# Mutations in a minibinder against an actinomycete maleylpyruvate isomerase domain protein

The target was the mycothiol-dependent maleylpyruvate isomerase metal-binding domain-containing protein from Actinomycetes.

Target sequence: MTPLDLMPAATTLGWLVQQVPDERLGDPTPCPEYAVGDLLDHIGGLALAFTAAAGKIDGPLTSSAPDPAATRLPADWRTRIPADLVALGAAWRDPAAWTGMSKAGGVSMPGEVTALVALDEIVVHGWDLAVAIGRPYEVEPDLLPPLHAFVSSFGADPATRGTIFGPIIAVPPTASALDQVLGLTGRDPGWSAPRR

Starting binder sequence: MLEEIIEELEELMIEAGEKLGEDSGSFASMFALGFQEDLITVAIEYIQKKLSEEDSEEAEELKERIERVDRMWEKFRAALRRRRRRR

Backbone model:
Amino acid sequence: MTPLDLMPAATTLGWLVQQVPDERLGDPTPCPEYAVGDLLDHIGGLALAFTAAAGKIDGPLTSSAPDPAATRLPADWRTRIPADLVALGAAWRDPAAWTGMSKAGGVSMPGEVTALVALDEIVVHGWDLAVAIGRPYEVEPDLLPPLHAFVSSFGADPATRGTIFGPIIAVPPTASALDQVLGLTGRDPGWSAPRR
Amino acid sequence: MLEEIIEELEELMIEAGEKLGEDSGSFASMFALGFQEDLITVAIEYIQKKLSEEDSEEAEELKERIERVDRMWEKFRAALRRRRRRR
Repeated sequence: MTPLDLMPAATTLGWLVQQVPDERLGDPTPCPEYAVGDLLDHIGGLALAFTAAAGKIDGPLTSSAPDPAATRLPADWRTRIPADLVALGAAWRDPAAWTGMSKAGGVSMPGEVTALVALDEIVVHGWDLAVAIGRPYEVEPDLLPPLHAFVSSFGADPATRGTIFGPIIAVPPTASALDQVLGLTGRDPGWSAPRR
Repeated sequence: MLEEIIEELEELMIEAGEKLGEDSGSFASMFALGFQEDLITVAIEYIQKKLSEEDSEEAEELKERIERVDRMWEKFRAALRRRRRRR
């Protein structure tokens, strides 16, 4: 078993964060609950929470946080969030993070499972952000097979799947690995930002 | 190990039910972090998968417990979405 390197996905997301113009903070994203600014605040929170989880911290960062909201973004978010994402990537390069139990969201899980949730969050929200601001999105190829296996492990039955991922959206059998992951996580890969 | 995770989830569901009955604002703040909802869902599915690989009497008892957690969690997720839509 070889731990995954989350750093490429984390730094790609950090670069996208830097590309967001202030005037787009109110724009819609593929997440119905998040405008761009809300999504940025969410990304900042997940960077801190999953860094703490890698360090096996049991405290506020691994238990709860306020609802994401653009009004909570610190003034230096364009510098702070990318730096925190680099810290996340660095924290999960420690093999100790991948073993034992990690706490995240108030729940203890094996470190390996926690890392896969973190990977899901940074990859899928990386796409959400990229498409919302009209930027291309690519994922380090080595990350896609394990992510696909992870998101496939959820029940496929619409009655049991829940709505947080959204219902599975079918993609063509020739779809890219990323598009398959997006469909499995309830994203339409054809989603595009409304014209301003 | 699995039972300990189930106990944590049961405690969360009991507390959530109490707060929903008292004050929907307190209920919502328990699950304020968006990925926290995903983590709870992942934990439930992780436990269900691990228990499906077991055939013991203890595993059957744990399956019943996690199924009750799953049903409560579905109801609480629906309540969270209704509150957010009213905002």

All structures and binding outcomes were computational predictions, and none was checked by experiment.

1. F31Y/E45V increased predicted affinity over the starting design and became the reference, the design to be mutated and compared against next. In binder helix 2, Val45 lay against target Phe154 as Glu45 had, and a nonpolar side chain plausibly suited that ring better. Neither residue at position 31 made a steady contact, and binder Leu33 left target Ala65. Neither mutation was tested alone.

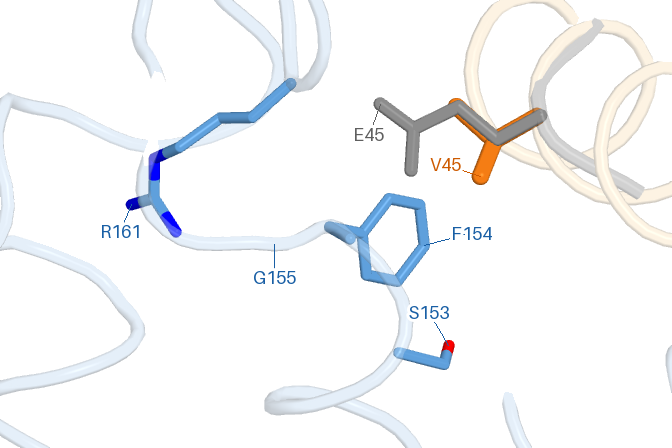
E45V beside target Ser153, Phe154 and Arg161, with the old side chain gray, the new one orange and target residues blue. These views use one predicted model apiece and draw its polar contacts as dashes; a bond that most other predictions lack is treated as absent in the text.

2. E8Q/L12V/A43I underperformed the reference in silico. In helix 1, Gln8 kept only the backbone hydrogen bond to target Ser108, and the shorter Val12 lost a faint contact with target Gly106 and Val107. Ile43 still met target Met109. The binder shifted and its Ala32 left target Pro66 and Asp67, so no single cause stood out.

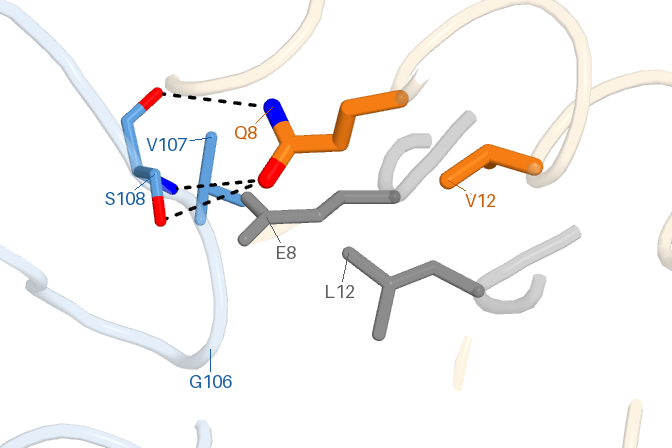
E8Q and L12V near target Gly106, Val107 and Ser108.

3. F35R/Y46W was predicted to be harmful. Binder Phe35 had nestled among target His42, Leu46, Ala49, Phe50, Ala65 and Glu121, whereas Arg35 reached only Asp67. Trp46 preserved the contacts with target Pro110 and Val113, making the relocation of side chain 35 the likelier cause.

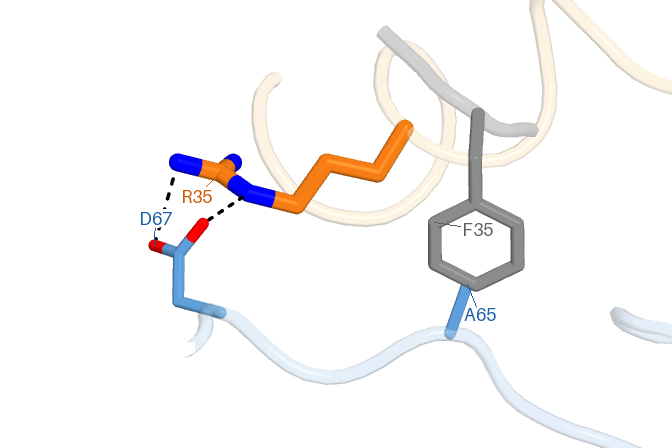
F35R with target Ala65 and Asp67, the old binder overlaid on the new pose.

4. G34V/R84Q gave a predicted loss. Val34 lacked the hydrogen bond that the glycine backbone had made to target Tyr34. In helix 3, neutral Gln84 gave up the arginine's salt bridge to target Asp67 and its contact with target Glu33. Either loss could have mattered.

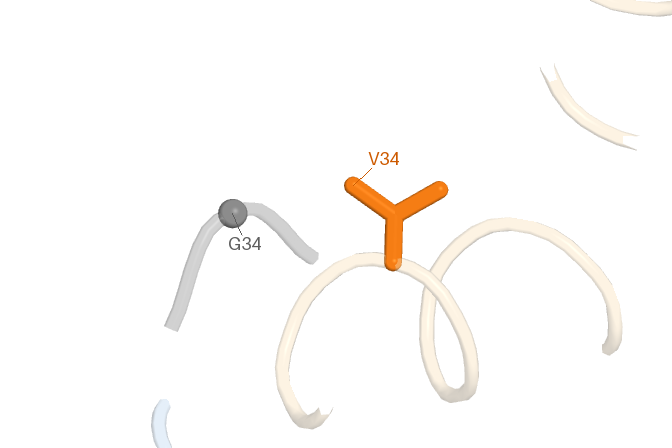
G34V, with the old binder overlaid on the new pose.

5. With S29G/I40A/A43K, predicted affinity decreased sharply, and the binder could no longer be placed reliably. Its Ile40 and Ala43 had rested against target Val107 and Met109, respectively, while Ser29 only grazed the target. Trimming one nonpolar side chain and putting a charge on the other may have spoiled the fit to this hydrophobic strand surface.

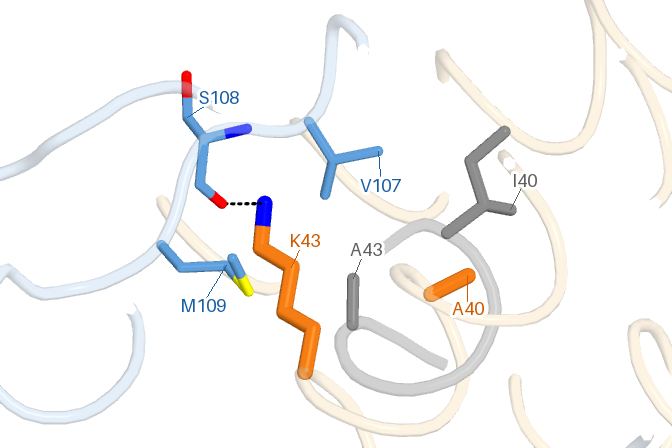
A43K and I40A near target Val107, Ser108 and Met109.

6. I5N/L33F/R87Y was expected to be a much weaker binder. Tyr87 lost the terminal arginine's salt bridge to target Asp67, and position 33 remained peripheral. Asn5 stayed beside target Met101 and bonded to the Ser108 backbone, but binder Glu8 lost its own bond there as the pose moved. A polar amide may have been a poor partner for the methionine.

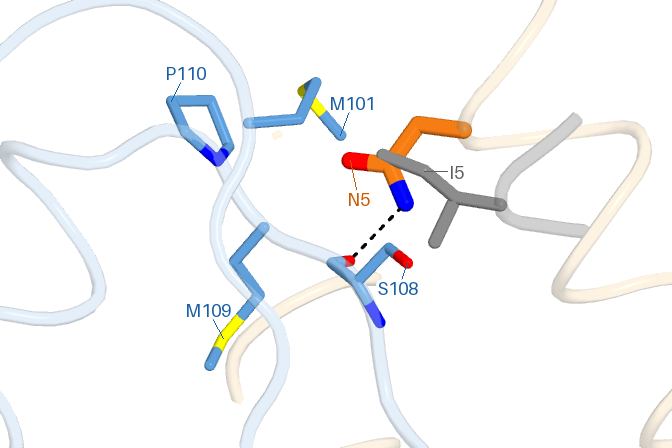
I5N with target Met101, Ser108, Met109 and Pro110.

7. A28Q/A32F/Y46H decreased predicted affinity. Small Ala32 had sat against target Pro66 and Asp67, its backbone hydrogen-bonded to that of Ala65. Bulky Phe32 met target Leu61 instead, in a shifted pose. His46 only brushed target Val113, where tyrosine had covered both Pro110 and Val113, and Gln28 made no lasting contact. Helix 2 thus appeared to loosen at two separate sites.

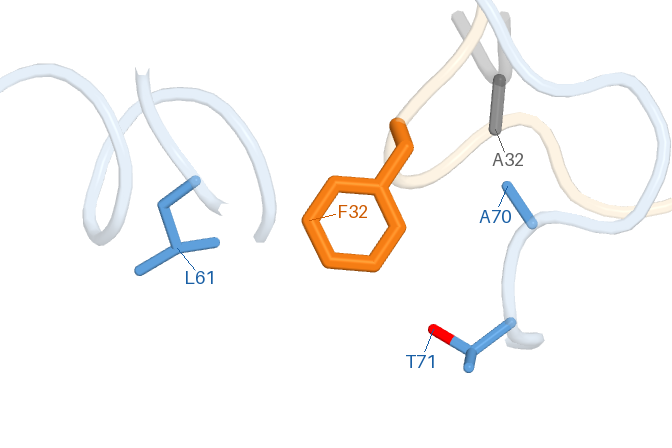
A32F with target Leu61, Ala70 and Thr71, the old binder overlaid on the new pose.

8. G34H/L39I/V42L underperformed in silico. His34 hydrogen-bonded to target Glu33 in place of Tyr34. Ile39 moved from target Phe50, Ala104 and Val117 to Gly105 and Val107, and Leu42 lost target Met109. Since the binder also shifted, side-chain shape may have mattered at positions 39 and 42 even with hydrophobicity preserved.

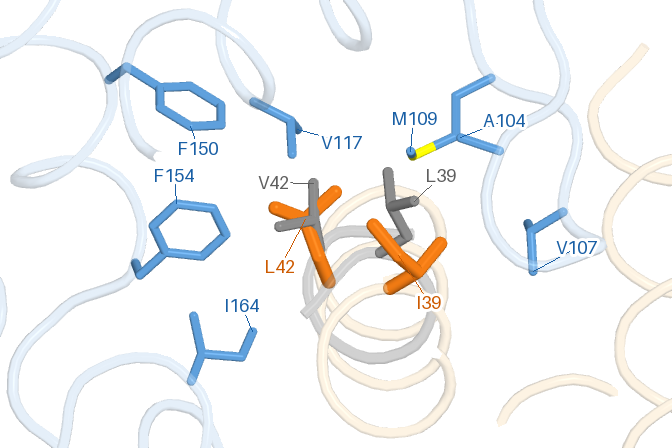
L39I and V42L among target Ala104, Val107, Met109, Val117, Phe150 and Phe154.

9. A28Q/S29G was a predicted loss. Only glancing contacts with the target's Ala65 to Asp67 loop disappeared, and others formed elsewhere, so the contacts did not explain the result. Glycine may have made helix 2 less stable.

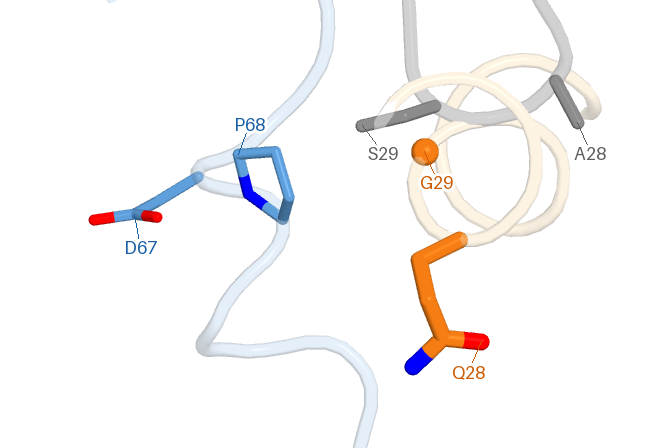
S29G and A28Q near target Asp67 and Pro68.

10. E8Q/A32D/E37S produced a large predicted gain and became the reference. Asp32 touched target Ser64 and hydrogen-bonded to the Ala65 backbone, Gln8 held the target Ser108 backbone, and position 37 still had no steady partner. The binder repositioned, bringing its Tyr31 against target Ala65 and into a hydrogen bond with target His42. A short polar residue at 32 may have suited the exposed loop backbone, although its effect was not isolated.

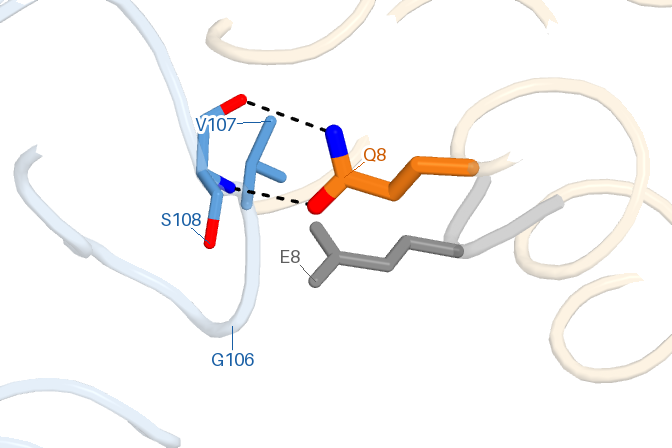
E8Q beside target Gly106, Val107 and Ser108.

11. G17T/F27A/D38A was predicted to be very harmful. Binder Asp38 had hydrogen-bonded to target Thr163 and to the backbone of target Ile164; alanine kept only a nonpolar contact with Ile164. Ala27 lost the phenylalanine's contact with target Asp67, while Thr17 stayed off the interface. Binder Tyr31 also lost target His42, Ala65 and Pro66. The missing hydrogen bonds were a plausible cause.

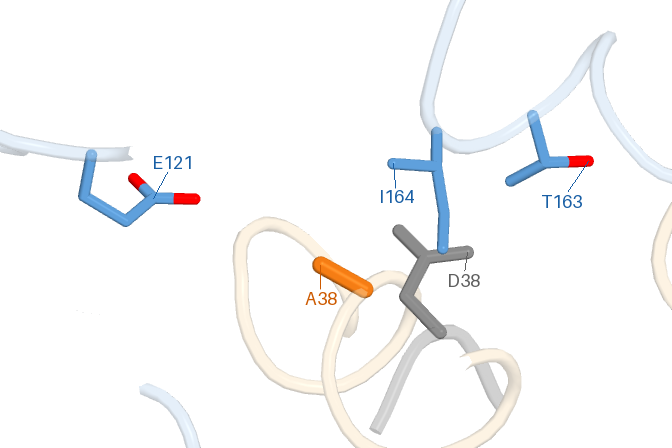
D38A with target Glu121, Thr163 and Ile164.

12. K19R/F35E/A43L/E74R outperformed the reference in silico and replaced it. Leu43 reached target Val107 as well as Met109, Arg74 in helix 3 bonded to the target Ala159 backbone, and binder Tyr31 gained a hydrogen bond to target Tyr34. Arg19 had no stable partner. Glu35 retained target Ala65 but lay near the like-charged Glu121, a possible cost that the other mutations may have outweighed.

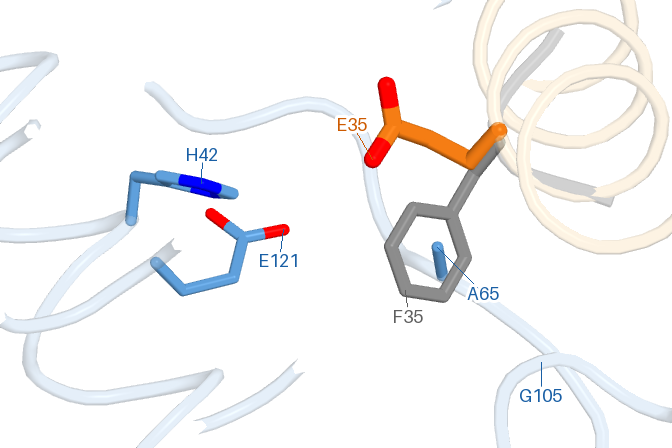
F35E among target His42, Ala65, Gly105 and Glu121.

13. M13R/F27A/S29E was predicted to be helpful and was carried forward as the reference. The contacts offered no explanation: positions 13 and 29 did not engage the target, position 27 skimmed target Asp67 before and after, and binder Arg74 lost its hydrogen bond. The tolerance of F27A here cast more suspicion on D38A in candidate 11, though the backgrounds differed.

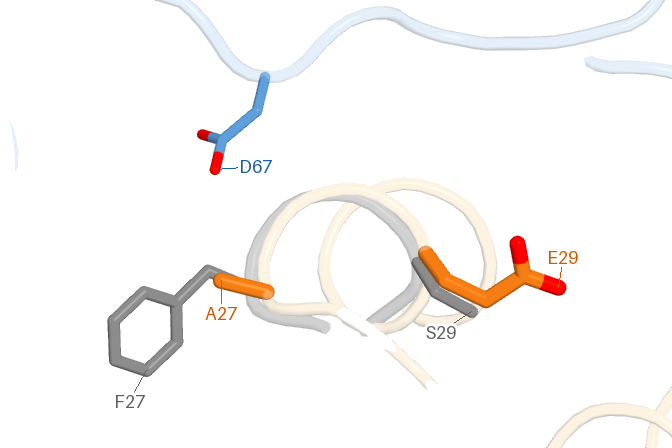
F27A and S29E near target Asp67.

14. T41W/V42M/L43W/R77Y caused a large predicted loss. Trp41 extended from target Phe154 to the loop around Thr160, Met42 traded target Phe150 for Ile164 and Phe165, and Trp43 spread across the target strands around Met109. Tyr77 stayed at target Gly162. However, binder Ile5 and Tyr46 both left target Pro110, and binder Arg74 left target Ala159, suggesting that the added bulk displaced more useful contacts.

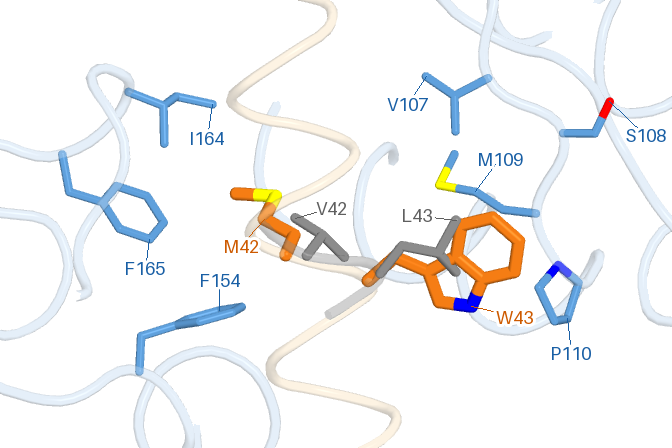
V42M and L43W with target Val107, Met109, Pro110, Phe154, Ile164 and Phe165.

15. A28Y/D32E/Y46K was expected to be a weaker binder. Tyr28 gained target Pro66, but the longer Glu32 lost the hydrogen bond to the target Ala65 backbone. Lys46 kept target Val113 while exchanging Pro110 for Phe150, and binder Leu12 left target Val107. As in candidate 7, losing the Ala65 bond and the Pro110 contact may have been costly.

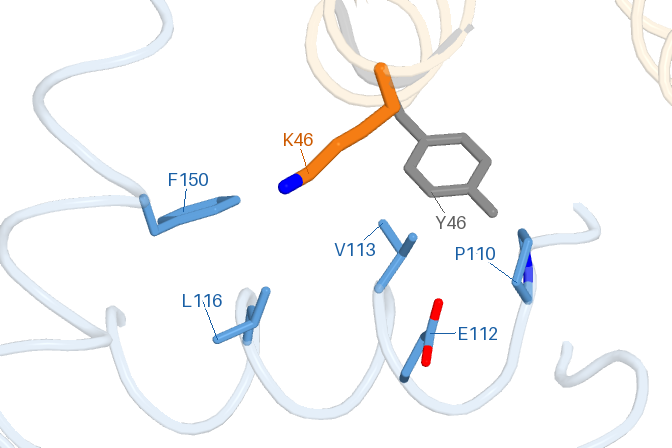
Y46K near target Pro110, Glu112, Val113 and Phe150.

Candidate 13 was the best design overall and was predicted to bind far more strongly than the start. It combined the mutations of candidates 1, 10, 12 and 13.

Final binder sequence: MLEEIIEQLEELRIEAGERLGEDSGSAAEMYDLGEQSDLITVLIVYIQKKLSEEDSEEAEELKERIERVDRMWRKFRAALRRRRRRR

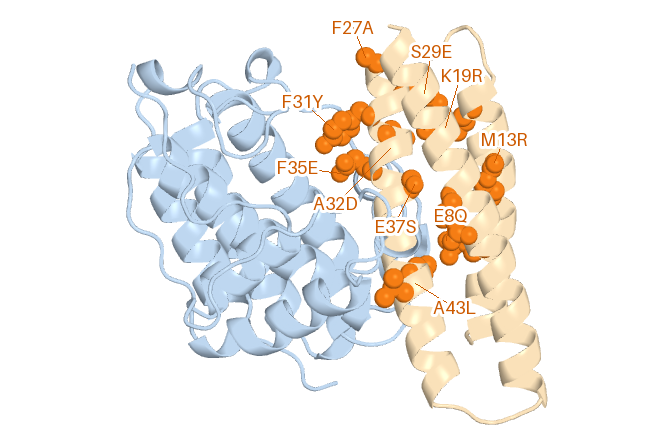
The final complex, with the target pale blue, the binder pale orange and side chains that differ from the start as orange spheres.

The predictions favored an interface carried by helix 2, with medium-sized nonpolar side chains at its center. Binder Leu39, Ile40, Val42, Leu43 and Val45 covered the target surface formed by Val107, Met109, Val117, Phe150 and Phe154, while binder Tyr46 lay over target Pro110 and Val113. At the target's loops, hydrogen-bonding residues were favored: binder Tyr31 for target Tyr34, a short Asp32 for the target Ala65 backbone, and Asp38 for target Thr163 and Ile164. Helix 1 supplied nonpolar Ile5 against target Met101 and Pro110, and polar Gln8 at the target Ser108 backbone.

The predictions disfavored candidates with large residues at binder position 32, replacements for Gly34 or Tyr46, asparagine at 5, arginine at 35, alanine at 38, lysine at 43, or combined bulk at 41 to 43. Because every candidate carried several mutations, these preferences for individual positions remained inferences.